An arginine with a histidine close on either side is the most striking feature of this site. All three sit on one helix of the target, a DNA-binding transcriptional regulator of the MerR family from Actinomycetes. MerR-type regulators are known for controlling genes by binding DNA. A binder here meets positive charge, aromatic rings that can also hydrogen-bond, and some small nonpolar side chains close by. Every structure and every binding effect described below is computed; nothing has been measured in a lab.

The target sequence: MKSTPDHDEAYGIGELAAHYGLATHVLRHWESVGLLHPHRDTAGRRVYGHADRLRIGAILCAKDAGLSLAEIHTLTSAPAGPARRTLLRERRAALTAEIARLQAQLALVECGLNCPHEDLLTCTTFQAIVSDRAANGARPAPGRDGPVA

The binder is a 92-residue helical miniprotein, and it starts out as: SIDPEDAFDDLMDLIFKKLGMTIDESEYFYEKLAPVLEMAEAGGDEDEIREQMEEIAREMREVLEEKRNSEEDIEEALEALQRLLDAMLASR

The predicted pose of the binder on its target:
């Protein structure tokens, strides 16, 4: 009887790309720049196993966190050390700033939802939230970096 | 006649591995090329495909000139880009 789980089940590039909702050229591009190293079968076709799927998952998670492919390559190529920590600290700072910005936006929306006045502009809580923007008028909007992949 | 997917791979390997584009530069061109490849696969408008490929060619030349690649290297890249365009249009 066969009891071994098939952790080494092999997938072709088309099946794997479809599984992740990617075009096949995405996986080939990642291979071209050194992020993936699939094996080749006897016919020369790319073969992806479980470790490759974990690697693809890691790349997708890092892209969702706003890292570029160059940054992902740095994280996977460099030993633990200053370059990795510097990169991750910068990403943490960017995400922290984005969280703070989104929390401020949420507070404005929640103020509007909870305001008992018919005219939101008469609500003192709402006025307090928007008062800095009203006073400064022409404040440059901060650039928005780090789109979700 | 070659498969558009093979021509795409050949171009991306050439610019990164042989012509010395960084990963960020290679990703830039990948991001410009991938939608064109998908549009061509979906039977998109030939004139629009040609226009976008011409813009990519101009940008690619600029990057390679800034990196001080030889004219021979630049022509090799532009020929690879032309082969990709030809493959995309022939497969339709």
């Amino acid at each position: 009887m066969k009891s071994t789980p098939d952790h080494d089940e092999a997938y072709g590039i088309g099946e794997l790309a479809a599984h992740y909702g990617l075009a096949t050229h995405v996986l080939r591009h990642w291979e071209s720049v050194g992020l993936l190293h699939p094996h080749r079968d006897t016919a020369g076709r790319r073969v992806y196993g479980h470790a490759d799927r974990l690697r693809i998952g890691a790349i997708l998670c890092a892209k969702d966190a706003g890292l570029s492919l160059a940054e992902i390559h740095t994280l996977t190529s460099a030993p633990a050390g200053p370059a990795r920590r510097t990169l991750l600290r910068e990403r943490r700072a960017a995400l922290t700033a984005e969280i703070a910005r989104l929390q401020a936006q949420l507070a404005l929306v929640e103020c509007g939802l909870n305001c008992p006045h018919e005219d939101l502009l008469t609500c003192t809580t709402f006025q307090a939230i928007v008062s800095d923007r009203a006073a400064n008028g022409a404040r440059p909007a901060p650039g928005r970096d780090g789109p979700v992949a | 006649s070659i498969d558009p997917e093979d021509a795409f791979d050949d171009l991306m390997d050439l610019i990164f591995k042989k012509l010395g584009m960084t990963i960020d530069e290679s990703e830039y061109f990948y991001e410009k090329l991938a939608p064109v490849l998908e549009m061509a696969e979906a039977g998109g408008d030939e004139d629009e495909i040609r226009e976008q490929m011409e813009e990519i060619a101009r940008e690619m030349r600029e990057v390679l000139e800034e990196k001080r690649n030889s004219e021979e290297d630049i022509e090799e890249a532009l020929e690879a880009l032309q082969r990709l365009l030809d493959a995309m249009l022939a497969s339709r």

In the target, the arginine is Arg28 and its neighbours are His25 and His29. Each round changes one or more binder residues in the working design, and the result replaces the working design only if it is predicted to bind better. At the start, the model does not settle on one way for the binder to sit on the target, so the first contacts are unknown.

The first round takes Glu27, in the binder's second helix, and makes the change Glu27Val, swapping a charged side chain for a small nonpolar one. With the pose unsettled, no partner can be named for Glu27. Introducing Glu27Val into the binder is predicted to leave its affinity for the target unchanged. The new pose is just as uncertain, so nothing in it explains the tie. The working design keeps Glu27.

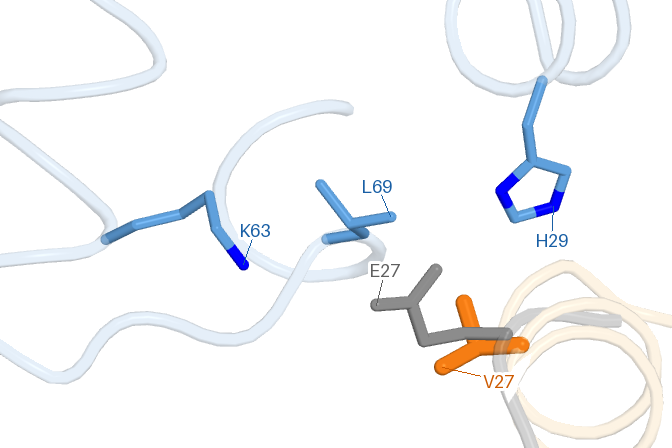
Close-up of Glu27Val, with the old side chain in gray, the new one in orange and target residues His29, Lys63 and Leu69 in blue. Throughout, dashed lines are the polar contacts of just the one model drawn; the description keeps to bonds found in a majority of the models.

Next comes Met12Tyr, in the first helix. A flexible nonpolar side chain gives way to a larger aromatic one with a hydroxyl group. What Met12 touches is again unclear. Met12Tyr leaves the binder a weaker one, by the model's prediction. Extra bulk may be unwelcome here, but without a dependable pose that is only a possibility. Met12 stays.

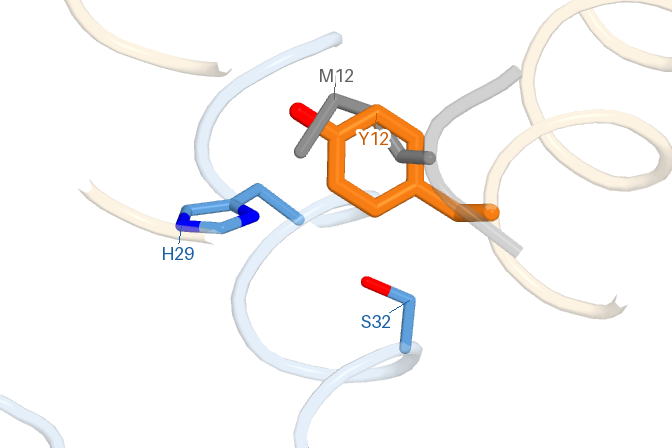
Close-up of Met12Tyr, with target residues His29 and Ser32.

The following round makes three changes at once: Asp9Asn in the first helix, and Ser26Phe and Tyr30Leu in the second. They remove a negative charge, add a large ring and take away a tyrosine's ring and hydroxyl. None of the old residues has a known partner. If the three are introduced together, the predicted verdict for binding is impairment. The pose remains unsettled and the changes were not tried apart, so the blame cannot be assigned. All three are dropped.

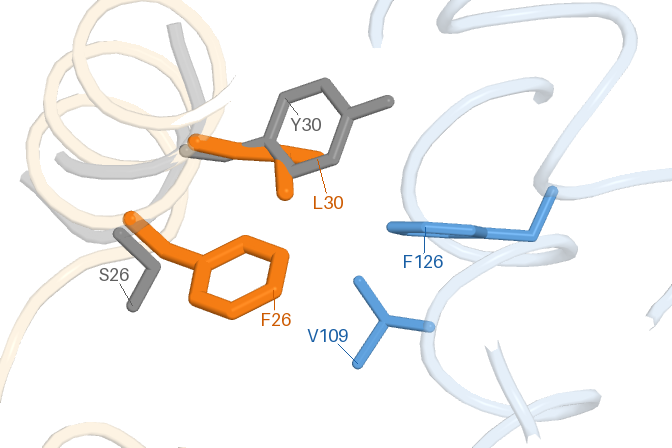
Close-up of Tyr30Leu and Ser26Phe, the old binder laid onto the new pose, with target residues Val109 and Phe126.

Lys17, towards the end of the first helix, is the next position, and the change is Lys17Ile: a long, positively charged side chain becomes a nonpolar one. Its contacts in the working design are still unknown. Relative to the working design, Lys17Ile is predicted to weaken the association with the target. Losing the charge or the polarity may matter, though no reliable contact backs this up. Lys17 remains.

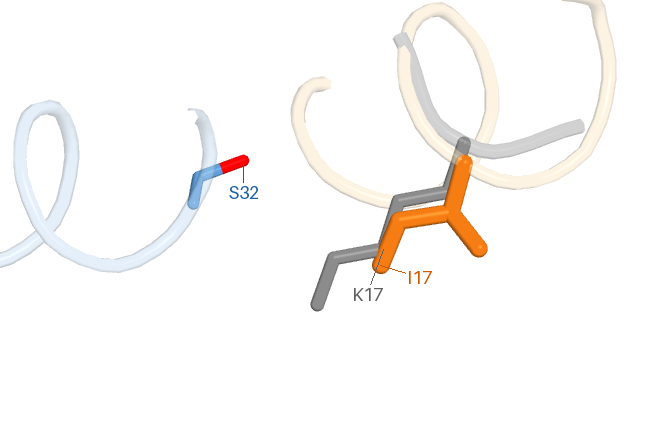
Close-up of Lys17Ile, with target residue Ser32.

Another triple follows: Lys17Arg, which keeps the positive charge, with Glu27Tyr and Tyr30Asn in the second helix. One acid becomes an aromatic residue, and one aromatic residue becomes a small polar one. Once more, the old contacts cannot be read. With these three changes, the predicted affinity of the binder for the target stays where it was. Gains and losses may cancel, or none of the three may matter much; an uncertain pose cannot tell these apart. The working design is still the starting one.

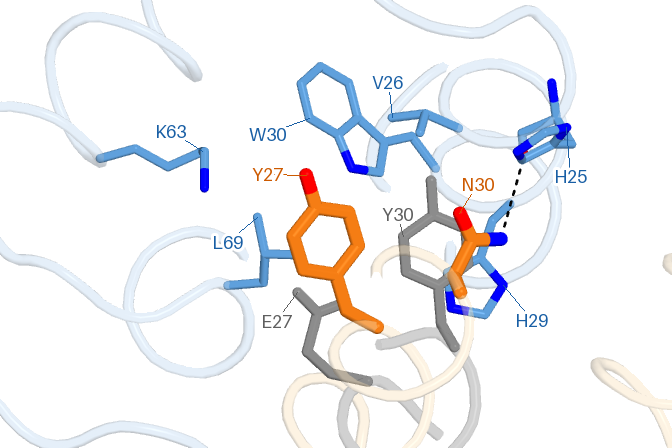
Close-up of Glu27Tyr and Tyr30Asn, with target residues His25, Val26, His29, Trp30, Lys63 and Leu69.

Tyr30 now changes alone. Tyr30His, in the second helix, trades one aromatic ring for a smaller one that can still hydrogen-bond. Where Tyr30 sits against the target is not known at this point. My guess, taken from the model, is that Tyr30His strengthens binding, and by a large margin. The pose also becomes clear: His30 hydrogen-bonds to the target's His25 and lies against Val26 and His29. A ring that is both polar and aromatic plausibly suits this histidine-rich patch, though the earlier pose is too vague to show what Tyr30 lacked. Tyr30His is carried forward.

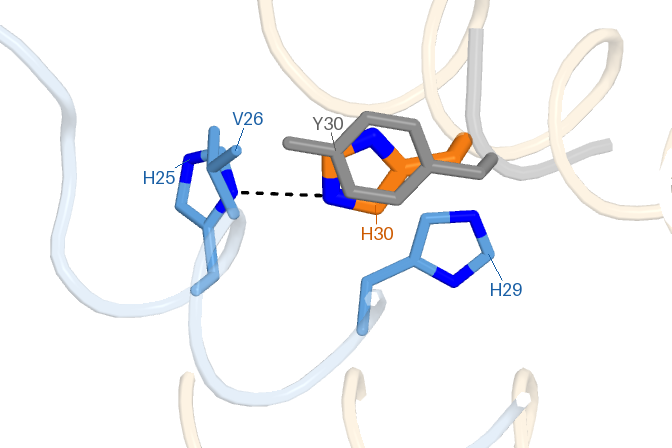
Close-up of Tyr30His, with target residues His25, Val26 and His29.

With a readable interface, contacts can now be compared. Leu37, further along the second helix, only grazes the target's His25. The change is Leu37Trp, a much larger aromatic side chain. Introducing Leu37Trp into the binder is predicted to decrease its affinity for the target. Yet Trp37 rests more fully against His25 than the leucine did, so the contacts do not explain the loss. The added bulk may carry a cost elsewhere. Leu37 stays.

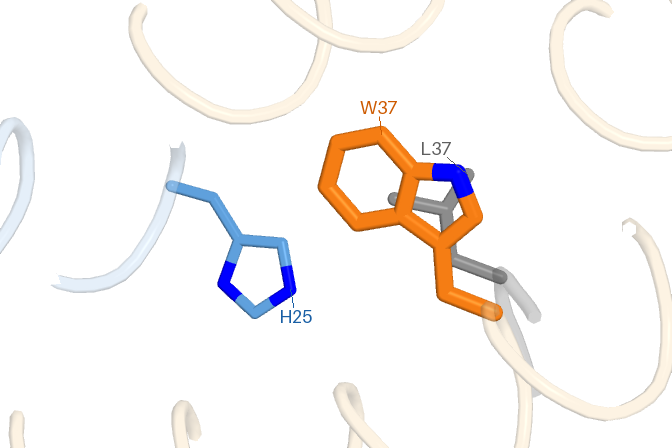
Close-up of Leu37Trp, with target residue His25.

Asp24, near the start of the second helix, hydrogen-bonds to the target's Ser68 and to the backbone of Ala70, and also lies against Ala70. Asp24Glu keeps the negative charge and makes the side chain one carbon longer. Asp24Glu leaves the binder a weaker one, according to the prediction. Glu24 still rests on Ala70, but both hydrogen bonds are gone. As the charge is the same, the extra length is the likely problem. Asp24 is kept.

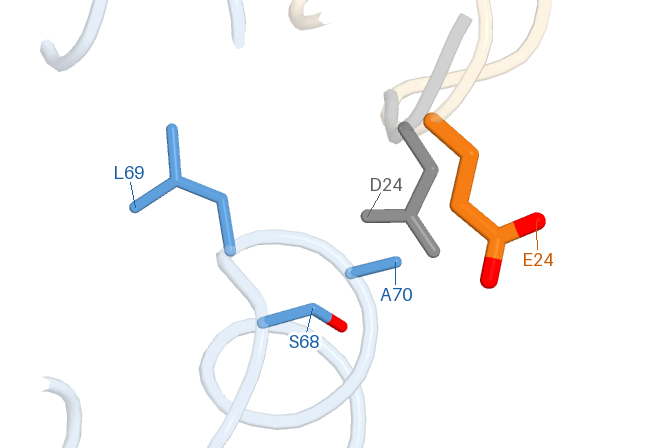
Close-up of Asp24Glu, with target residues Ser68, Leu69 and Ala70.

Ala34 sits between positions 30 and 37 in the second helix and has only slight contact with His25. Ala34Leu puts a bigger nonpolar side chain there. If Ala34Leu is introduced, the predicted verdict for binding is impairment, and a large one. The model no longer finds a dependable pose, so there are no new contacts to read. A likely reason is size: leucine may need more room than this spot offers. Ala34 stays.

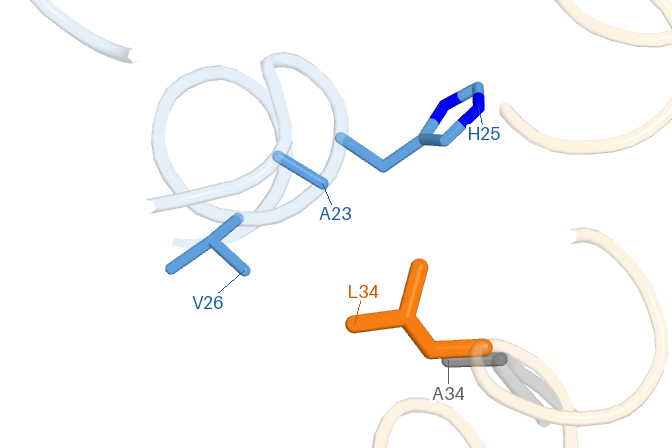
Close-up of Ala34Leu, with target residues Ala23, His25 and Val26.

Back in the first helix, Asp13 hydrogen-bonds to the target's Ser32. Asp13Phe replaces this small acid with a large nonpolar ring. Relative to the working design, Asp13Phe is predicted to weaken the association with the target. Phe13 finds no lasting contact of its own, and nearby Lys17 also loses its place against Ser32. A bulky nonpolar ring is probably a poor neighbour for a polar serine. Asp13 remains.

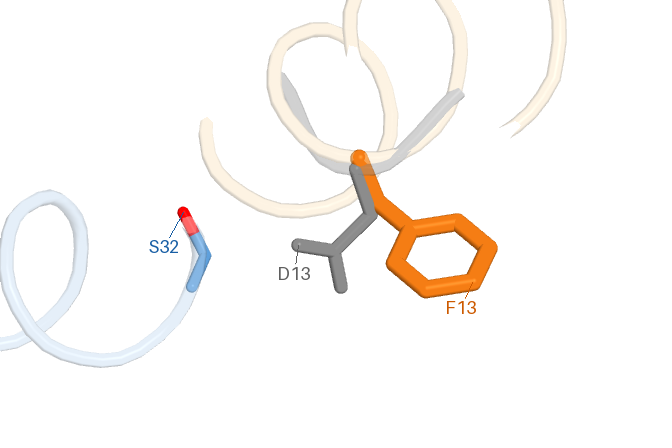
Close-up of Asp13Phe, with target residue Ser32.

Three changes come together in the next round: Lys17Gln, Glu27Thr and His30Lys. Lys17 lies against Ser32. Glu27 hydrogen-bonds to His29, forms a salt bridge with the target's Lys63 and touches Leu69. His30 holds His25, Val26 and His29 as before. With all three changes, the predicted affinity of the binder for the target falls steeply. The pose is lost too, so the new side chains cannot be placed. The set removes an acid and an aromatic ring from a positively charged area, which may hurt, but no single change can be blamed. None is kept.

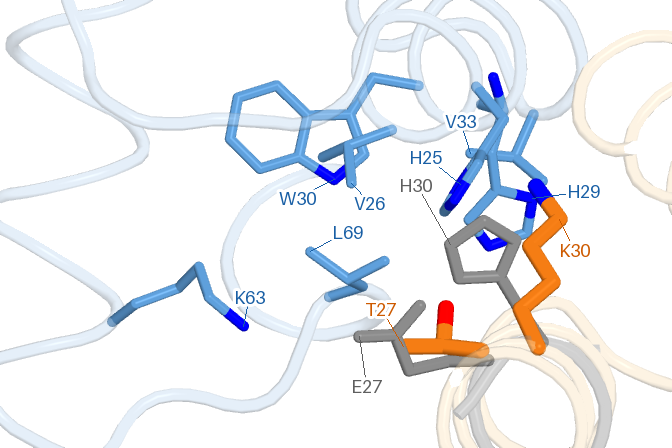
Close-up of His30Lys and Glu27Thr, laid onto the earlier design's pose, with target residues including His25, Val26, His29, Lys63 and Leu69.

Ala34, with its slight touch on His25, is changed again, this time to a large aromatic residue: Ala34Tyr. My guess, following the computed ranking, is that Ala34Tyr weakens binding. Tyr34 does reach the target, lying against Ala23, His25 and Val26, so more contact does not bring a better result. As with leucine, the side chain may simply be too big for this position. Ala34 stays.

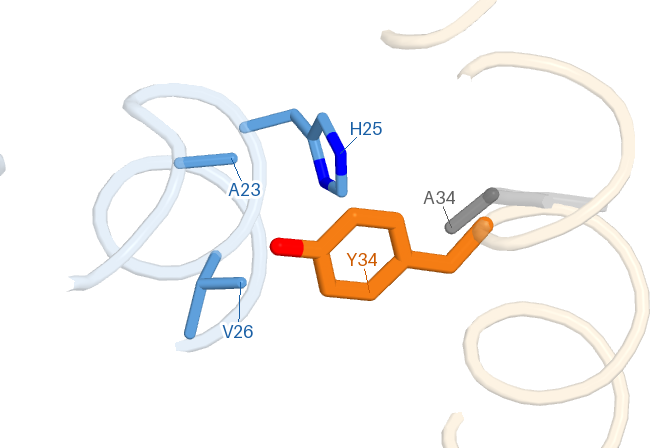
Close-up of Ala34Tyr, with target residues Ala23, His25 and Val26.

Ile23 begins the second helix's run of contacts. It nestles against the target's Val33, Leu69, Ala70 and His73, a mostly nonpolar group. Ile23Phe keeps the side chain nonpolar but makes it larger and aromatic. Introducing Ile23Phe into the binder is predicted to decrease its affinity for the target by a wide margin, and the pose becomes unreliable. Since both side chains are nonpolar, the difference probably lies in size and shape. Ile23 is kept.

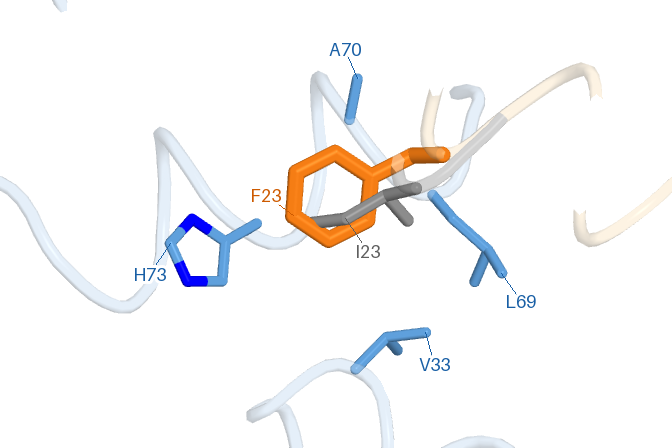
Close-up of Ile23Phe, with target residues Val33, Leu69, Ala70 and His73.

Leu37, with its light touch on His25, now goes the other way in size. Leu37Thr is smaller and more polar. Leu37Thr leaves the binder a weaker one, the model predicts. Thr37 makes no lasting contact with the target. It probably offers too little nonpolar surface to replace even leucine's modest contribution. Leu37 stays.

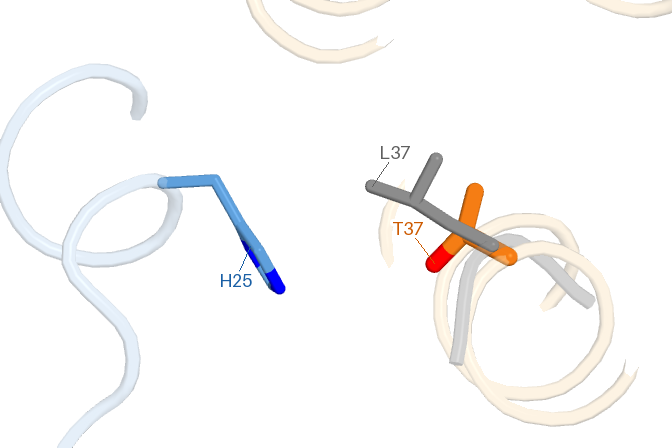
Close-up of Leu37Thr, with target residue His25.

The next round combines Lys17Ile, Asp24Glu and His30Phe. In the working design, Lys17 lies against Ser32, Asp24 hydrogen-bonds to Ser68 and to the backbone of Ala70, and His30 hydrogen-bonds to His25 while resting on Val26 and His29. If the three are introduced together, the predicted verdict for binding is impairment. Phe30 still covers His25, Val26 and His29, but it cannot hydrogen-bond. Glu24 hardly meets Ala70, and Ile17 meets nothing lasting. Elsewhere, Phe8 gains Arg28 and His29 and Asp9 gains a salt bridge with Arg46, while Asp13 and Glu27 lose their hydrogen bonds. The lost polar contacts may outweigh the gains, but the three effects cannot be separated. The working design is unchanged.

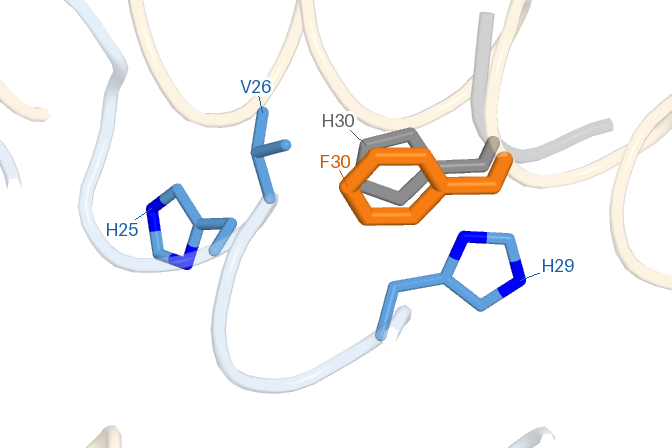
Close-up of His30Phe, with target residues His25, Val26 and His29.

Glu27 is next, with its hydrogen bond to His29, salt bridge to Lys63 and contact with Leu69. Glu27Asp keeps the acid and shortens it by one carbon. Relative to the working design, Glu27Asp is predicted to strengthen the association with the target. Asp27 keeps the hydrogen bond to His29 and the contact with Leu69 but gives up the salt bridge to Lys63. The contacts alone therefore do not account for the gain; a shorter acid may simply fit better here. Glu27Asp joins the working design.

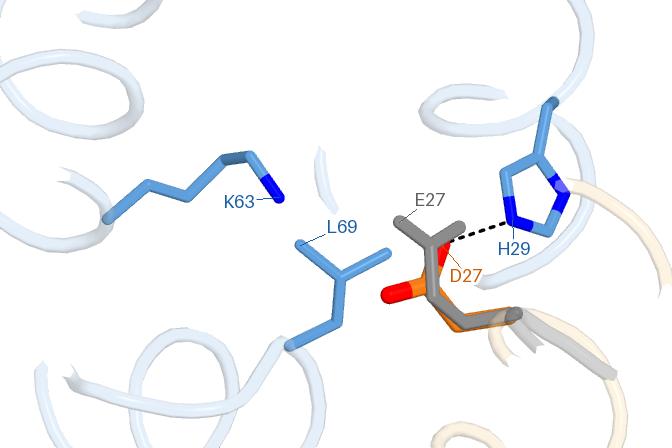
Close-up of Glu27Asp, with target residues His29, Lys63 and Leu69.

Asp13, hydrogen-bonded to Ser32, gets a second change: Asp13Lys, which reverses the charge and lengthens the side chain. With Asp13Lys, the predicted affinity of the binder for the target stays where it was. Lys13 has only a passing contact with Ser32, so the aspartate's hydrogen bond seems to be worth little by itself. Lysine is at least polar, which may be why it is tolerated here better than phenylalanine. A tie changes nothing, and Asp13 stays.

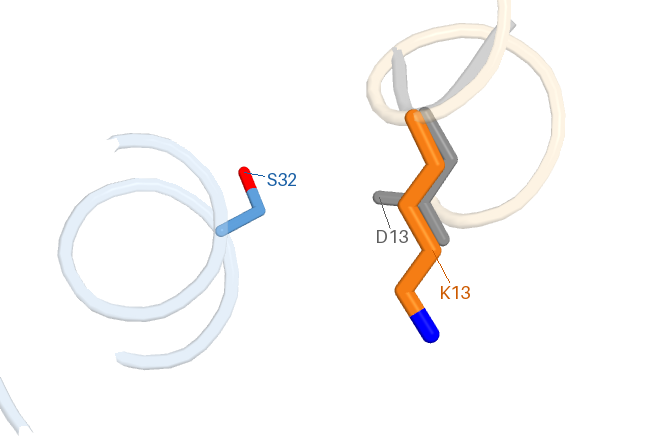
Close-up of Asp13Lys, with target residue Ser32.

Another round makes three changes together: Phe16His in the first helix, with Tyr28Trp and His30Tyr in the second. Phe16 lies against the target's Ser32 and Val33. Tyr28 has no lasting contact. His30 hydrogen-bonds to His25 and rests on Val26 and His29. My guess, again from the computed ranking, is that this trio strengthens binding. Tyr30 keeps the hydrogen bond to His25, lies against His25, Val26 and His29, and adds a hydrogen bond to the backbone of Val26. His16 keeps only Val33, and Trp28 still touches nothing steadily. Glu5 and Phe8 now reach Arg28, and Phe8 also meets His29, while Asp9, Lys17 and Asp24 each lose a contact. Tyrosine's ring and hydroxyl plausibly help, but the gain belongs to the trio. All three changes are carried forward.

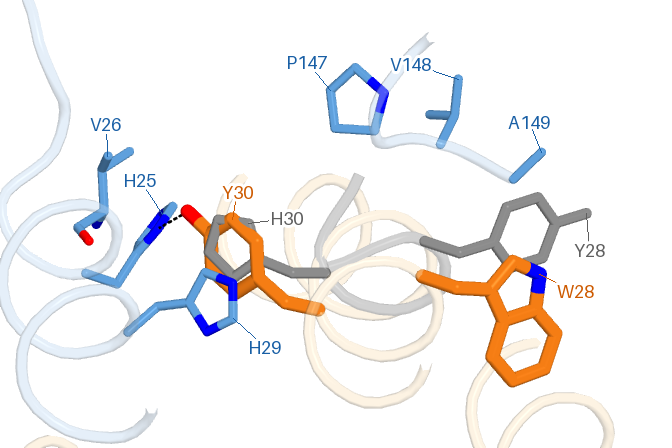
Close-up of His30Tyr and Tyr28Trp, with target residues including His25, Val26 and His29.

That working design is the overall best, and it is predicted to bind far better than the starting one: SIDPEDAFDDLMDLIHKKLGMTIDESDWFYEKLAPVLEMAEAGGDEDEIREQMEEIAREMREVLEEKRNSEEDIEEALEALQRLLDAMLASR

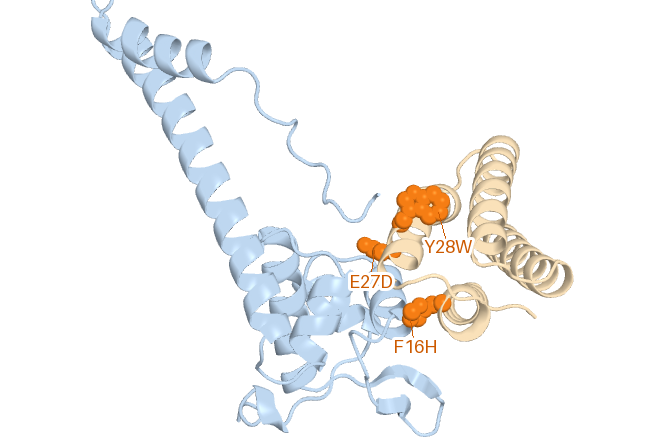
The whole final complex, target in pale blue and binder in pale orange, with the side chains that differ from the start shown as orange spheres.

It differs from the start at just three positions: Phe16His, Glu27Asp and Tyr28Trp. Position 30 has gone from tyrosine to histidine and back, a reminder that a side chain's value depends on the design around it.

So what does this target seem to want? Around His25, Val26 and His29, the predictions favor an aromatic side chain that can also hydrogen-bond at binder position 30. Histidine did well alone, and tyrosine did well alongside two other changes. Leucine, lysine and phenylalanine there all appeared in losing sets, which is weaker evidence against them.

At position 27, beside His29 and Leu69, a short acid is favored, with aspartate ahead of glutamate. Position 24 also favors aspartate, which can hydrogen-bond to Ser68 and the backbone of Ala70; the longer glutamate lost both bonds. At position 23, isoleucine suits Val33, Leu69, Ala70 and His73, and phenylalanine looks like a costly swap.

Near His25, the predictions favor restraint. Position 34 should stay small, since both leucine and tyrosine did worse than alanine. Leucine is the best choice tried at position 37, ahead of both a larger and a smaller side chain.

In the first helix, Glu5 and Asp9 form salt bridges with Arg28, and Asp9 forms another with Arg46. Acids make chemical sense there, although neither position was tested alone. Phe8 covers His25, Arg28 and His29 and was never changed. Beside Ser32, position 13 accepts aspartate or lysine but not a bulky phenylalanine, and the backbone there and at Met12 also hydrogen-bonds to that serine. Replacing Lys17 with isoleucine looks unwise, though that test was made before the pose was clear. His16 and Trp28 arrived together with Tyr30, so their own worth remains open.

The broader lesson is to match polar groups closely and to be wary of bulk. Several larger side chains did worse here, and two of them did so while touching more of the target.